Interviewer: The target is an archaeal UBC core domain-containing protein: MPLPKEILKQRLEHELAICRRKLRHEIICSDETFSNFPVQITVNMKGVPAPVMRNGILTHRYNHKFLIEITEDYPYQKPIIRWQTDIFHPNIMIPEDGGYVCTKLLDDWDFSSNLLSFFKGIESLLCNPNPSNPYGTDSCTRAAEYFYKHPEYKPPMIVEKKPTIGIVKPAGKDEGKEVKKEEKTPEETTEKKESNPSEN

The starting nanobody, numbered sequentially along its chain, is: QVQLVESGGGLVQAEGSLRLSCLVSGDLISKGVMGWYRQAPGKQREFVARINIKDRTKYADSVRGRFTISKDNSKKTLYLQMGSLQPEDTAVYYCRLLMPNSYWGQGTQVTVSS

Here is the predicted structure of the unmutated complex.
Amino acid sequence: MPLPKEILKQRLEHELAICRRKLRHEIICSDETFSNFPVQITVNMKGVPAPVMRNGILTHRYNHKFLIEITEDYPYQKPIIRWQTDIFHPNIMIPEDGGYVCTKLLDDWDFSSNLLSFFKGIESLLCNPNPSNPYGTDSCTRAAEYFYKHPEYKPPMIVEKKPTIGIVKPAGKDEGKEVKKEEKTPEETTEKKESNPSEN
Amino acid sequence: QVQLVESGGGLVQAEGSLRLSCLVSGDLISKGVMGWYRQAPGKQREFVARINIKDRTKYADSVRGRFTISKDNSKKTLYLQMGSLQPEDTAVYYCRLLMPNSYWGQGTQVTVSS
């Protein structure tokens, strides 16, 4: 049973206000009154490196656009994401394929989940491609192949500039490049139930 | 809620043609990647063709040049035009929508006799 309209409106207003306050991203909502569902939210995400493939060379972009669709069943139904910008990622479809994002790789969703943690999960996914269970699209399978062959991949990190007085070593700093300890629930990503196989 | 209903299968002579159709519920045909897969008796389901939202297509090597995938968003229908059919094309053909989970139709039998 969906939340009462006024409760859902208050919750979404509150969560979006938190996101706008805490994130650098531009967040544009199609209906700030939350009267006509589904509501579409456009996010212009800034300063997060994600892989792109250009002329056979992996590089990165730092600004991304995606759409969030929220239905009147929120939060019982988590948002649906449609990626809108160029991407080379096993768990994110290119826009031409629908732009869907494998949100099963994020934290478990429940009634207490919120948009702030959702957006932070998307940032983490961008930085941590999971080649084990790509979507069955051409771009996602090619990306999975690439990252399977490059397990050393780490996104570019903006290292805080320290005063160089007396030191220089980035010794403890390289670690951030490497994988994270927090395991997404990697056991199955693309959710194809009877994935009887012959999938290209 | 997602429904995919294939039709157009049947018995056809070798070198013949068939056109498969898949009716897609709602306006979902424009929301993801559509495709055709097939499963012959005793074999695993295999990829045949797919078409994305921008009408870019991909084909299995075994059907390239003989089969054509297309769709008509206004009729909510995915098509597979199959030409130069051979007995090896005999299978149950399945319509698929990837959005982002896979949704499958019930299948339609294609039998190619020699």
């Amino acid at each position: 049973m969906p939340l009462p309209k006024e409760i859902l409106k208050q919750r979404l207003e509150h969560e979006l206000a938190i996101c706008r306050r805490k994130l650098r991203h531009e967040i544009i909502c199609s209906d700030e009154t939350f009267s006509n569902f589904p509501v579409q939210i456009t996010v212009n995400m800034k300063g997060v490196p994600a892989p792109v493939m250009r002329n056979g060379i992996l590089t990165h972009r730092y600004n991304h656009k995606f759409l969030i669709e929220i239905t009147e069943d929120y939060p019982y139904q988590k948002p649906i994401i449609r990626w809108q910008t160029d991407i080379f990622h096993p768990n994110i479809m290119i826009p031409e394929d629908g732009g869907y994002v494998c949100t099963k790789l994020l934290d478990d969703w429940d009634f207490s989940s919120n948009l702030l943690s959702f957006f932070k999960g998307i940032e983490s996914l961008l930085c941590n491609p999971n080649p084990s269970n790509p979507y069955g699209t051409d771009s996602c399978t090619r990306a999975a192949e690439y990252f399977y062959k490059h397990p050393e991949y780490k996104p570019p990190m903006i290292v805080e500039k320290k005063p160089t007085i007396g030191i220089v070593k980035p010794a403890g700093k390289d670690e951030g490049k490497e994988v994270k300890k927090e395991e997404k629930t990697p056991e199955e990503t693309t959710e194809k139930k009877e994935s009887n196989p012959s999938e290209n | 809620q997602v429904q995919l209903v294939e039709s157009g299968g049947g018995l056809v002579q070798a070198e013949g043609s068939l056109r498969l159709s898949c009716l897609v519920s709602g306006d979902l045909i424009s929301k993801g990647v559509m495709g055709w897969y097939r499963q012959a008796p005793g074999k695993q389901r295999e990829f045949v063709a797919r078409i994305n939202i921008k009408d870019r297509t991909k084909y299995a090597d075994s059907v390239r040049g003989r089969f054509t995938i297309s769709k008509d968003n206004s009729k909510k229908t995915l098509y597979l035009q199959m030409g130069s059919l051979q007995p090896e094309d005999t299978a149950v053909y399945y319509c698929r929508l990837l959005m982002p989970n896979s949704y499958w139709g019930q299948g339609t039998q294609v039998t190619v006799s020699s």

Designer: All structures and mutation effects here are inferred from computed predictions, not measured.

Interviewer: Does N52->D + R56->N + R96->K weaken or strengthen the nanobody's association with the target?

Designer: It is predicted to weaken it greatly, leaving no reliable docking arrangement. In the starting design, CDR2's N52 hydrogen-bonds to target D97 and lies against target E96. Binder R56 makes no lasting contact, and R96 only grazes target G136. An aspartate beside two acids may be repelled, though this step doesn't isolate that mutation.

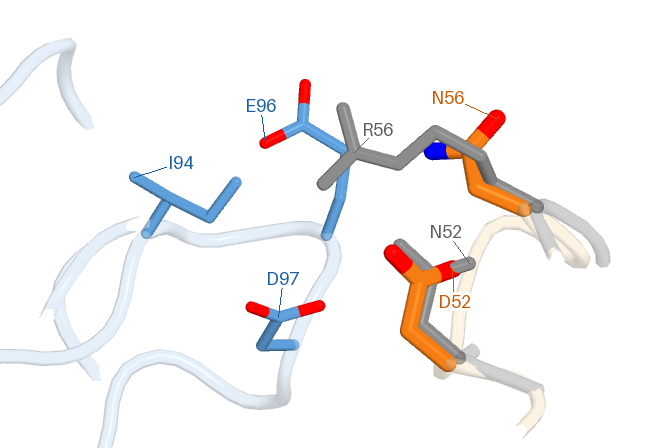
N52->D and R56->N overlaid on the earlier pose near target E96 and D97, with old side chains gray, new ones orange and target residues blue. In every panel, a dashed line is a polar contact in that particular model; only those that persist from model to model count as bonds in the text.

Interviewer: Does G32->I + V33->A + R96->Y raise, lower or preserve binding?

Designer: It lowers predicted binding sharply, and the complex becomes uncertain. In CDR1, G32 brushes target D97 and V33 rests against it. Isoleucine might crowd that spot while alanine gives up contact, but the tyrosine in CDR3 could also be responsible.

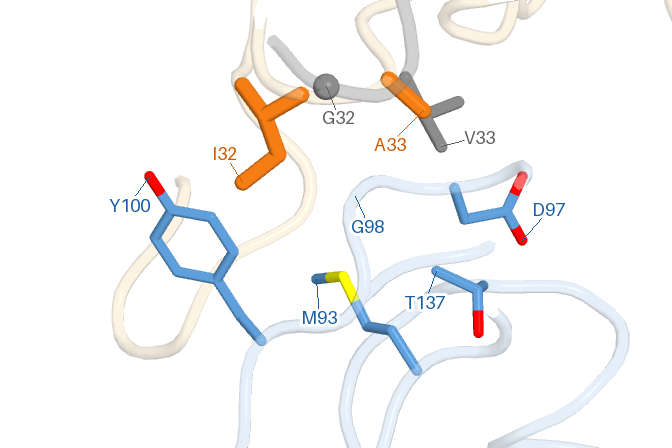
G32->I and V33->A near target M93, D97 and Y100.

Interviewer: Does P100->L confer improved recognition of the target?

Designer: Yes, predicted recognition improves, and this becomes the current lead. The CDR3 proline sat against target Y100 and Y135; leucine instead makes a backbone hydrogen bond to Y135. The pose shifts, binder L98 also reaches Y135, and binder K31 is no longer close to the like-charged target R82. Proline lacks a backbone NH and restricts the loop, so removing it may matter more than adding leucine.

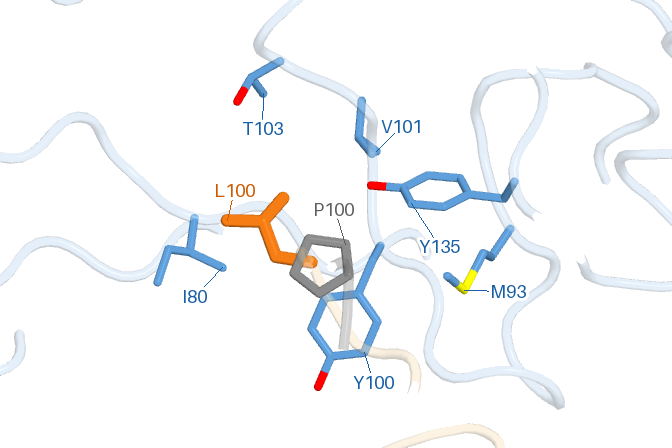
P100->L near target Y100 and Y135.

Interviewer: Compared with the current lead, does K54->N improve binding?

Designer: No, modelled binding declines steeply. Both side chains at this CDR2 position lie against target E96, so the contacts don't explain the loss. A positive charge near that acid may help even without a salt bridge.

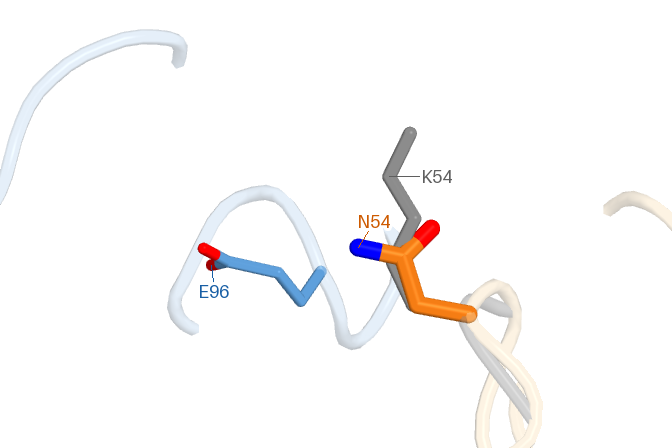
K54->N beside target E96, with the old binder overlaid on the new pose.

Interviewer: Does G32->E + R50->K + L100->R weaken or strengthen the association?

Designer: It weakens it severely in the prediction, with no dependable placement. In the lead, CDR2's R50 touches target T137 and forms a salt bridge with D138. Lysine keeps the charge but lacks arginine's broad hydrogen-bonding tip. Glutamate at binder position 32 would also sit near target D97, and position 100 gains a charge, so there are several suspects.

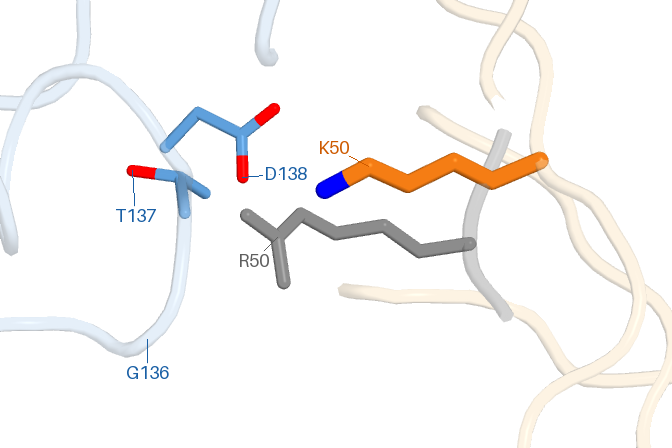
R50->K near target G136, T137 and D138.

Interviewer: Does G32->D + K54->G + L100->I raise, lower or preserve binding?

Designer: It lowers expected binding greatly, and no clear pose emerges. The mutations put an acid near target D97, remove the lysine beside target E96 and add branching near the backbone that bonds to target Y135. The first two plausibly make the binder less suited to an acidic patch.

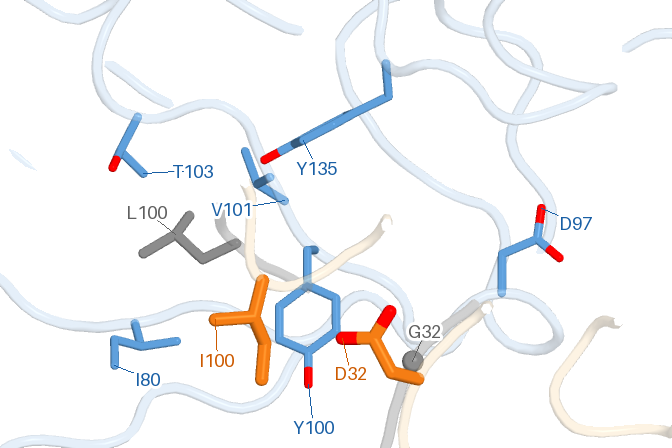
L100->I and G32->D overlaid on the earlier pose near target D97, Y100 and Y135.

Interviewer: Does V33->K + R50->V + N52->H confer improved recognition?

Designer: No, predicted recognition is far worse, and the binder's position is unresolved. Valine cannot reproduce R50's salt bridge to target D138, and both V33 and N52, which meet target D97, are replaced. Offering that acid a lysine is evidently not enough in this combination.

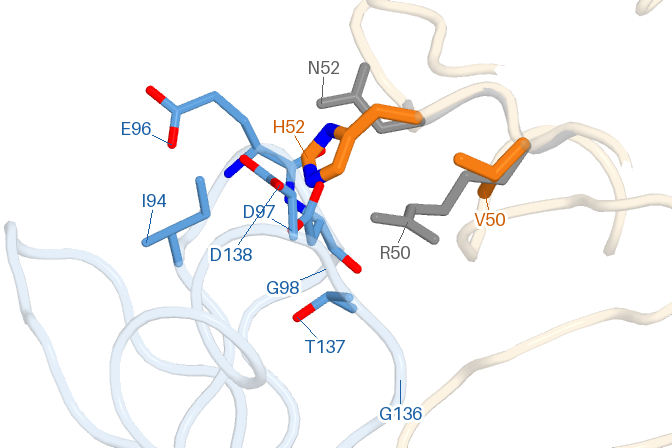
R50->V and N52->H overlaid on the earlier pose near target E96, D97, T137 and D138.

Interviewer: Against the current lead, does K31->L improve binding?

Designer: No, computed binding falls a long way, without a trustworthy pose. CDR1's K31 makes a backbone hydrogen bond to target Y100. Leucine could in principle do the same, so that contact doesn't account for the result.

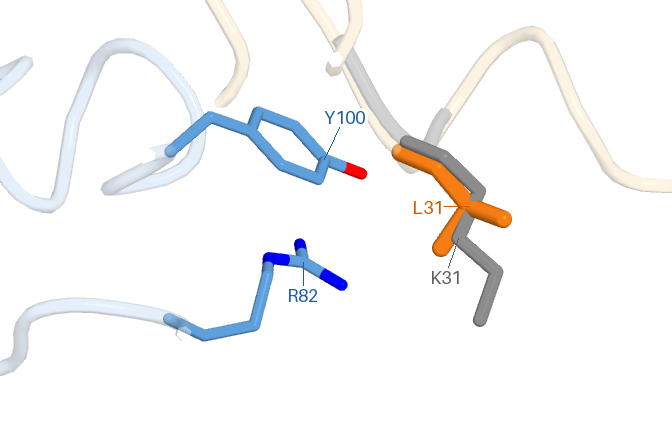
K31->L near target R82 and Y100.

Interviewer: Does V33->P weaken or strengthen the association?

Designer: It is predicted to weaken it markedly. Proline still rests on target D97, but the pose moves, binder R50 loses its salt bridge to target D138, and binder L98 leaves target Y135. Constraining the backbone here may misalign contacts in the other loops.

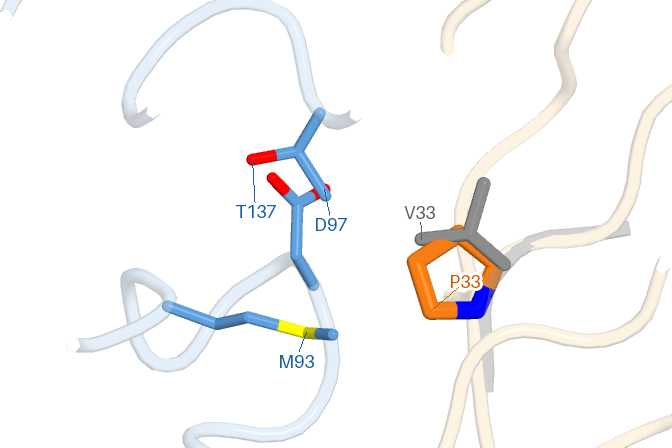
V33->P near target M93, D97 and T137.

Interviewer: Does N52->L raise, lower or preserve binding?

Designer: It lowers modelled binding drastically, leaving the docking uncertain. Leucine is close to asparagine in size, but its side chain cannot hydrogen-bond to target D97. As a lone mutation, it suggests that this position needs the polar amide.

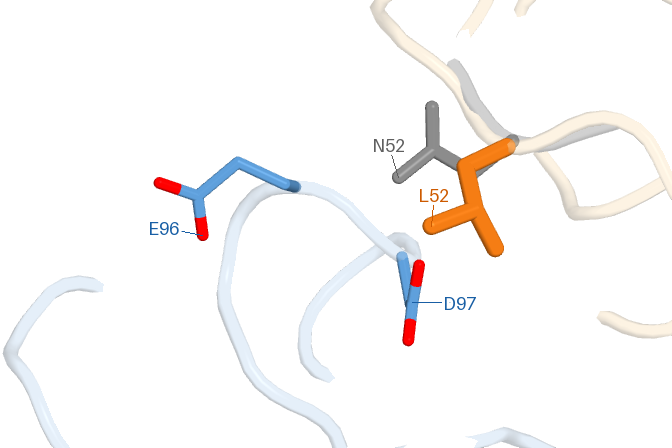
N52->L overlaid on the earlier pose beside target E96 and D97.

Interviewer: Does K31->Q + K58->Y + M99->L confer improved recognition?

Designer: No, predicted recognition worsens greatly. Q31 loses the backbone bond to target Y100 and only skims R82, G98 and Y100. In CDR2, Y58 touches target D138 but cannot form lysine's salt bridge. In the shifted pose, binder L99 keeps methionine's contact with target Y100 and binder L100 gains one, while L98 loses target Y135. The added nonpolar contact apparently doesn't offset the losses.

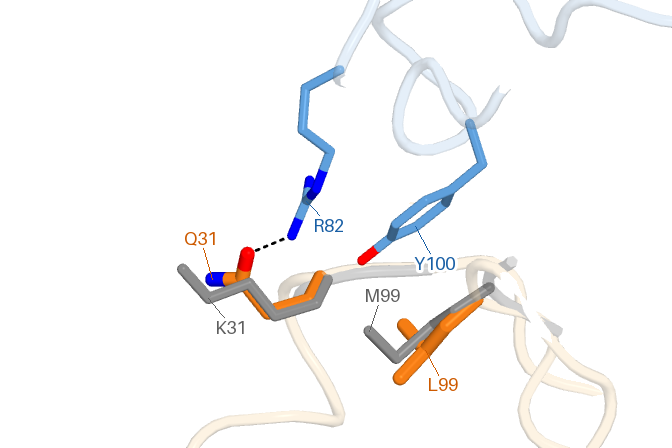
M99->L and K31->Q near target R82 and Y100, with the old binder overlaid on the new pose.

Interviewer: Compared with the current lead, does R56->K + L100->A + N101->D improve binding?

Designer: Yes, predicted binding improves, and all three mutations carry forward in the new lead. CDR3's N101 only grazed target K104, whereas D101 forms a salt bridge with it. Binder A100 keeps the backbone bond to target Y135 and nestles against target Y100. Position 56 still makes no lasting contact, and binder K58 now sits near the like-charged target R142. The salt bridge and alanine's fit are both plausible contributors, but neither is isolated.

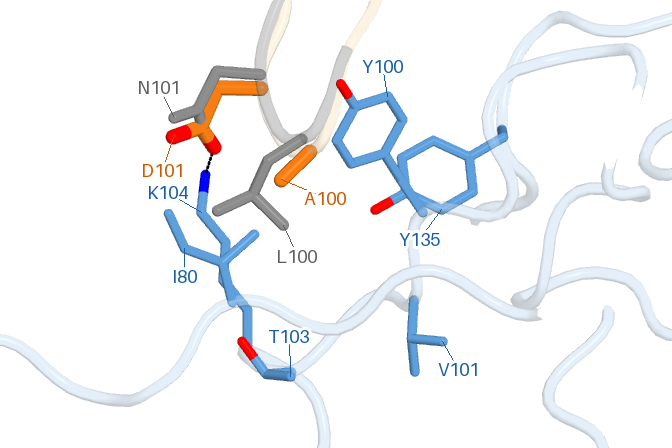
L100->A and N101->D near target Y100, K104 and Y135.

Interviewer: On this lead, does K31->L weaken or strengthen the association?

Designer: It weakens the predicted association, though less severely than before. The backbone bond to target Y100 survives, the pose shifts, and binder K58 is no longer near target R142. None of that explains the decline, but lysine is preferred to leucine in both backgrounds.

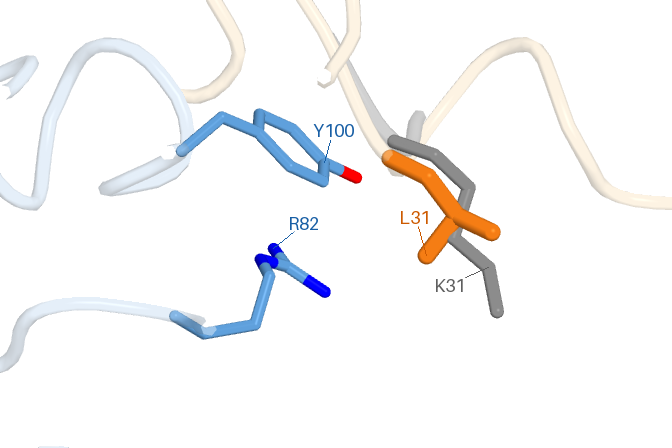
K31->L beside target R82 and Y100.

Interviewer: Does R50->K + N52->P + A100->P raise, lower or preserve binding?

Designer: It lowers expected binding heavily, with no settled pose. Binder R50 lay against target T137 and D138, N52 bonded to D97, and A100 bonded to Y135. Prolines could disrupt both hydrogen bonds, consistent with the earlier single mutations at 52 and 100, although the lysine may contribute too.

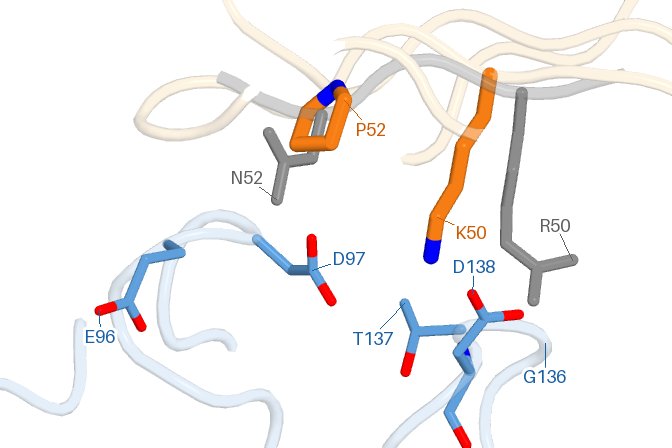
R50->K and N52->P near target E96, D97, T137 and D138.

Interviewer: Does G32->R + M99->I + D101->E confer improved recognition?

Designer: No, computed recognition is much worse, and the arrangement cannot be trusted. Arginine adds bulk where glycine brushed target D97 and Y100, isoleucine reshapes the contact with Y100, and glutamate lengthens the acid paired with target K104. Any of these could spoil the fit.

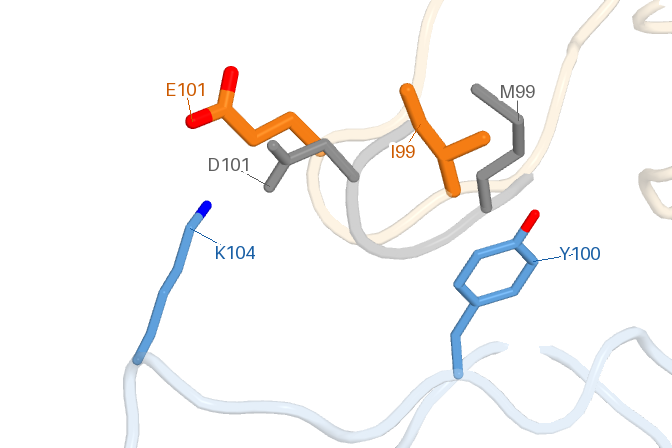
M99->I and D101->E overlaid on the earlier pose near target Y100 and K104.

Interviewer: Against the current lead, does I53->F improve binding?

Designer: No, predicted binding declines sharply. CDR2's I53 rests on target D97 and makes a backbone-to-backbone hydrogen bond with E96. Phenylalanine touches target E96, D97 and G98 but loses that bond, and binder K58 is no longer close to target R142. The larger ring may hold the two backbones apart.

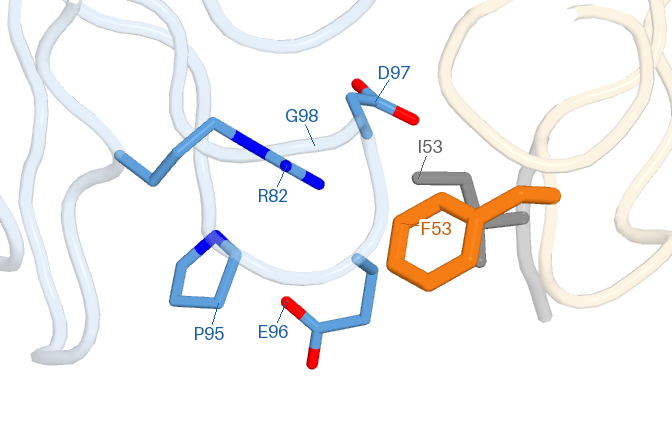
I53->F near target E96, D97 and G98.

Interviewer: Which design is best overall?

Designer: The one differing from the start by R56->K + P100->A + N101->D. Its predicted binding is far better than the starting design's, with moderate confidence in the interface. Its sequence is: QVQLVESGGGLVQAEGSLRLSCLVSGDLISKGVMGWYRQAPGKQREFVARINIKDKTKYADSVRGRFTISKDNSKKTLYLQMGSLQPEDTAVYYCRLLMADSYWGQGTQVTVSS

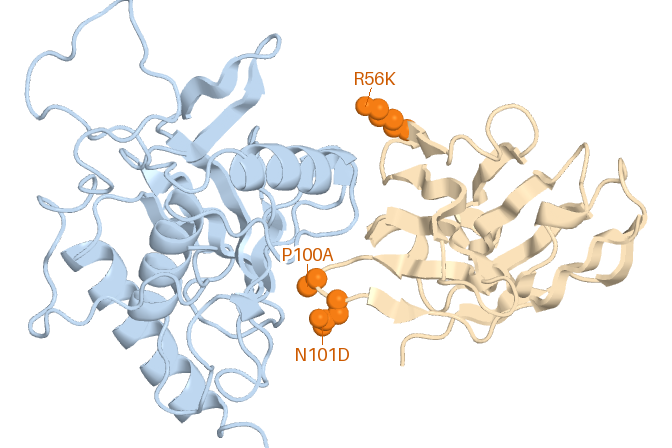
The final complex, with the target pale blue, the binder pale orange and side chains that differ from the start as orange spheres.

Interviewer: What does this target want from a binder?

Designer: Around target E96 and D97, the predictions favor valine at binder position 33, a hydrogen-bonding asparagine at 52, isoleucine with its backbone bond at 53, and lysine at 54. Lysine is also preferred at 31, whose backbone bonds to target Y100. Target D138 is met by the basic R50 and K58, although their mutations only come in combinations.

In CDR3, they favor nonpolar L98 against target M93, Y135 and G136, and M99 against target Y100. Binder position 100 suits a residue such as alanine whose backbone can bond to target Y135, and the best design pairs D101 with target K104.

They argue against proline at binder positions 33 and 100, leucine at 31 or 52, an aromatic ring at 53 and giving up the lysine at 54. Keeping G32 also looks prudent: every variant replacing it fares far worse, though each carries other mutations too.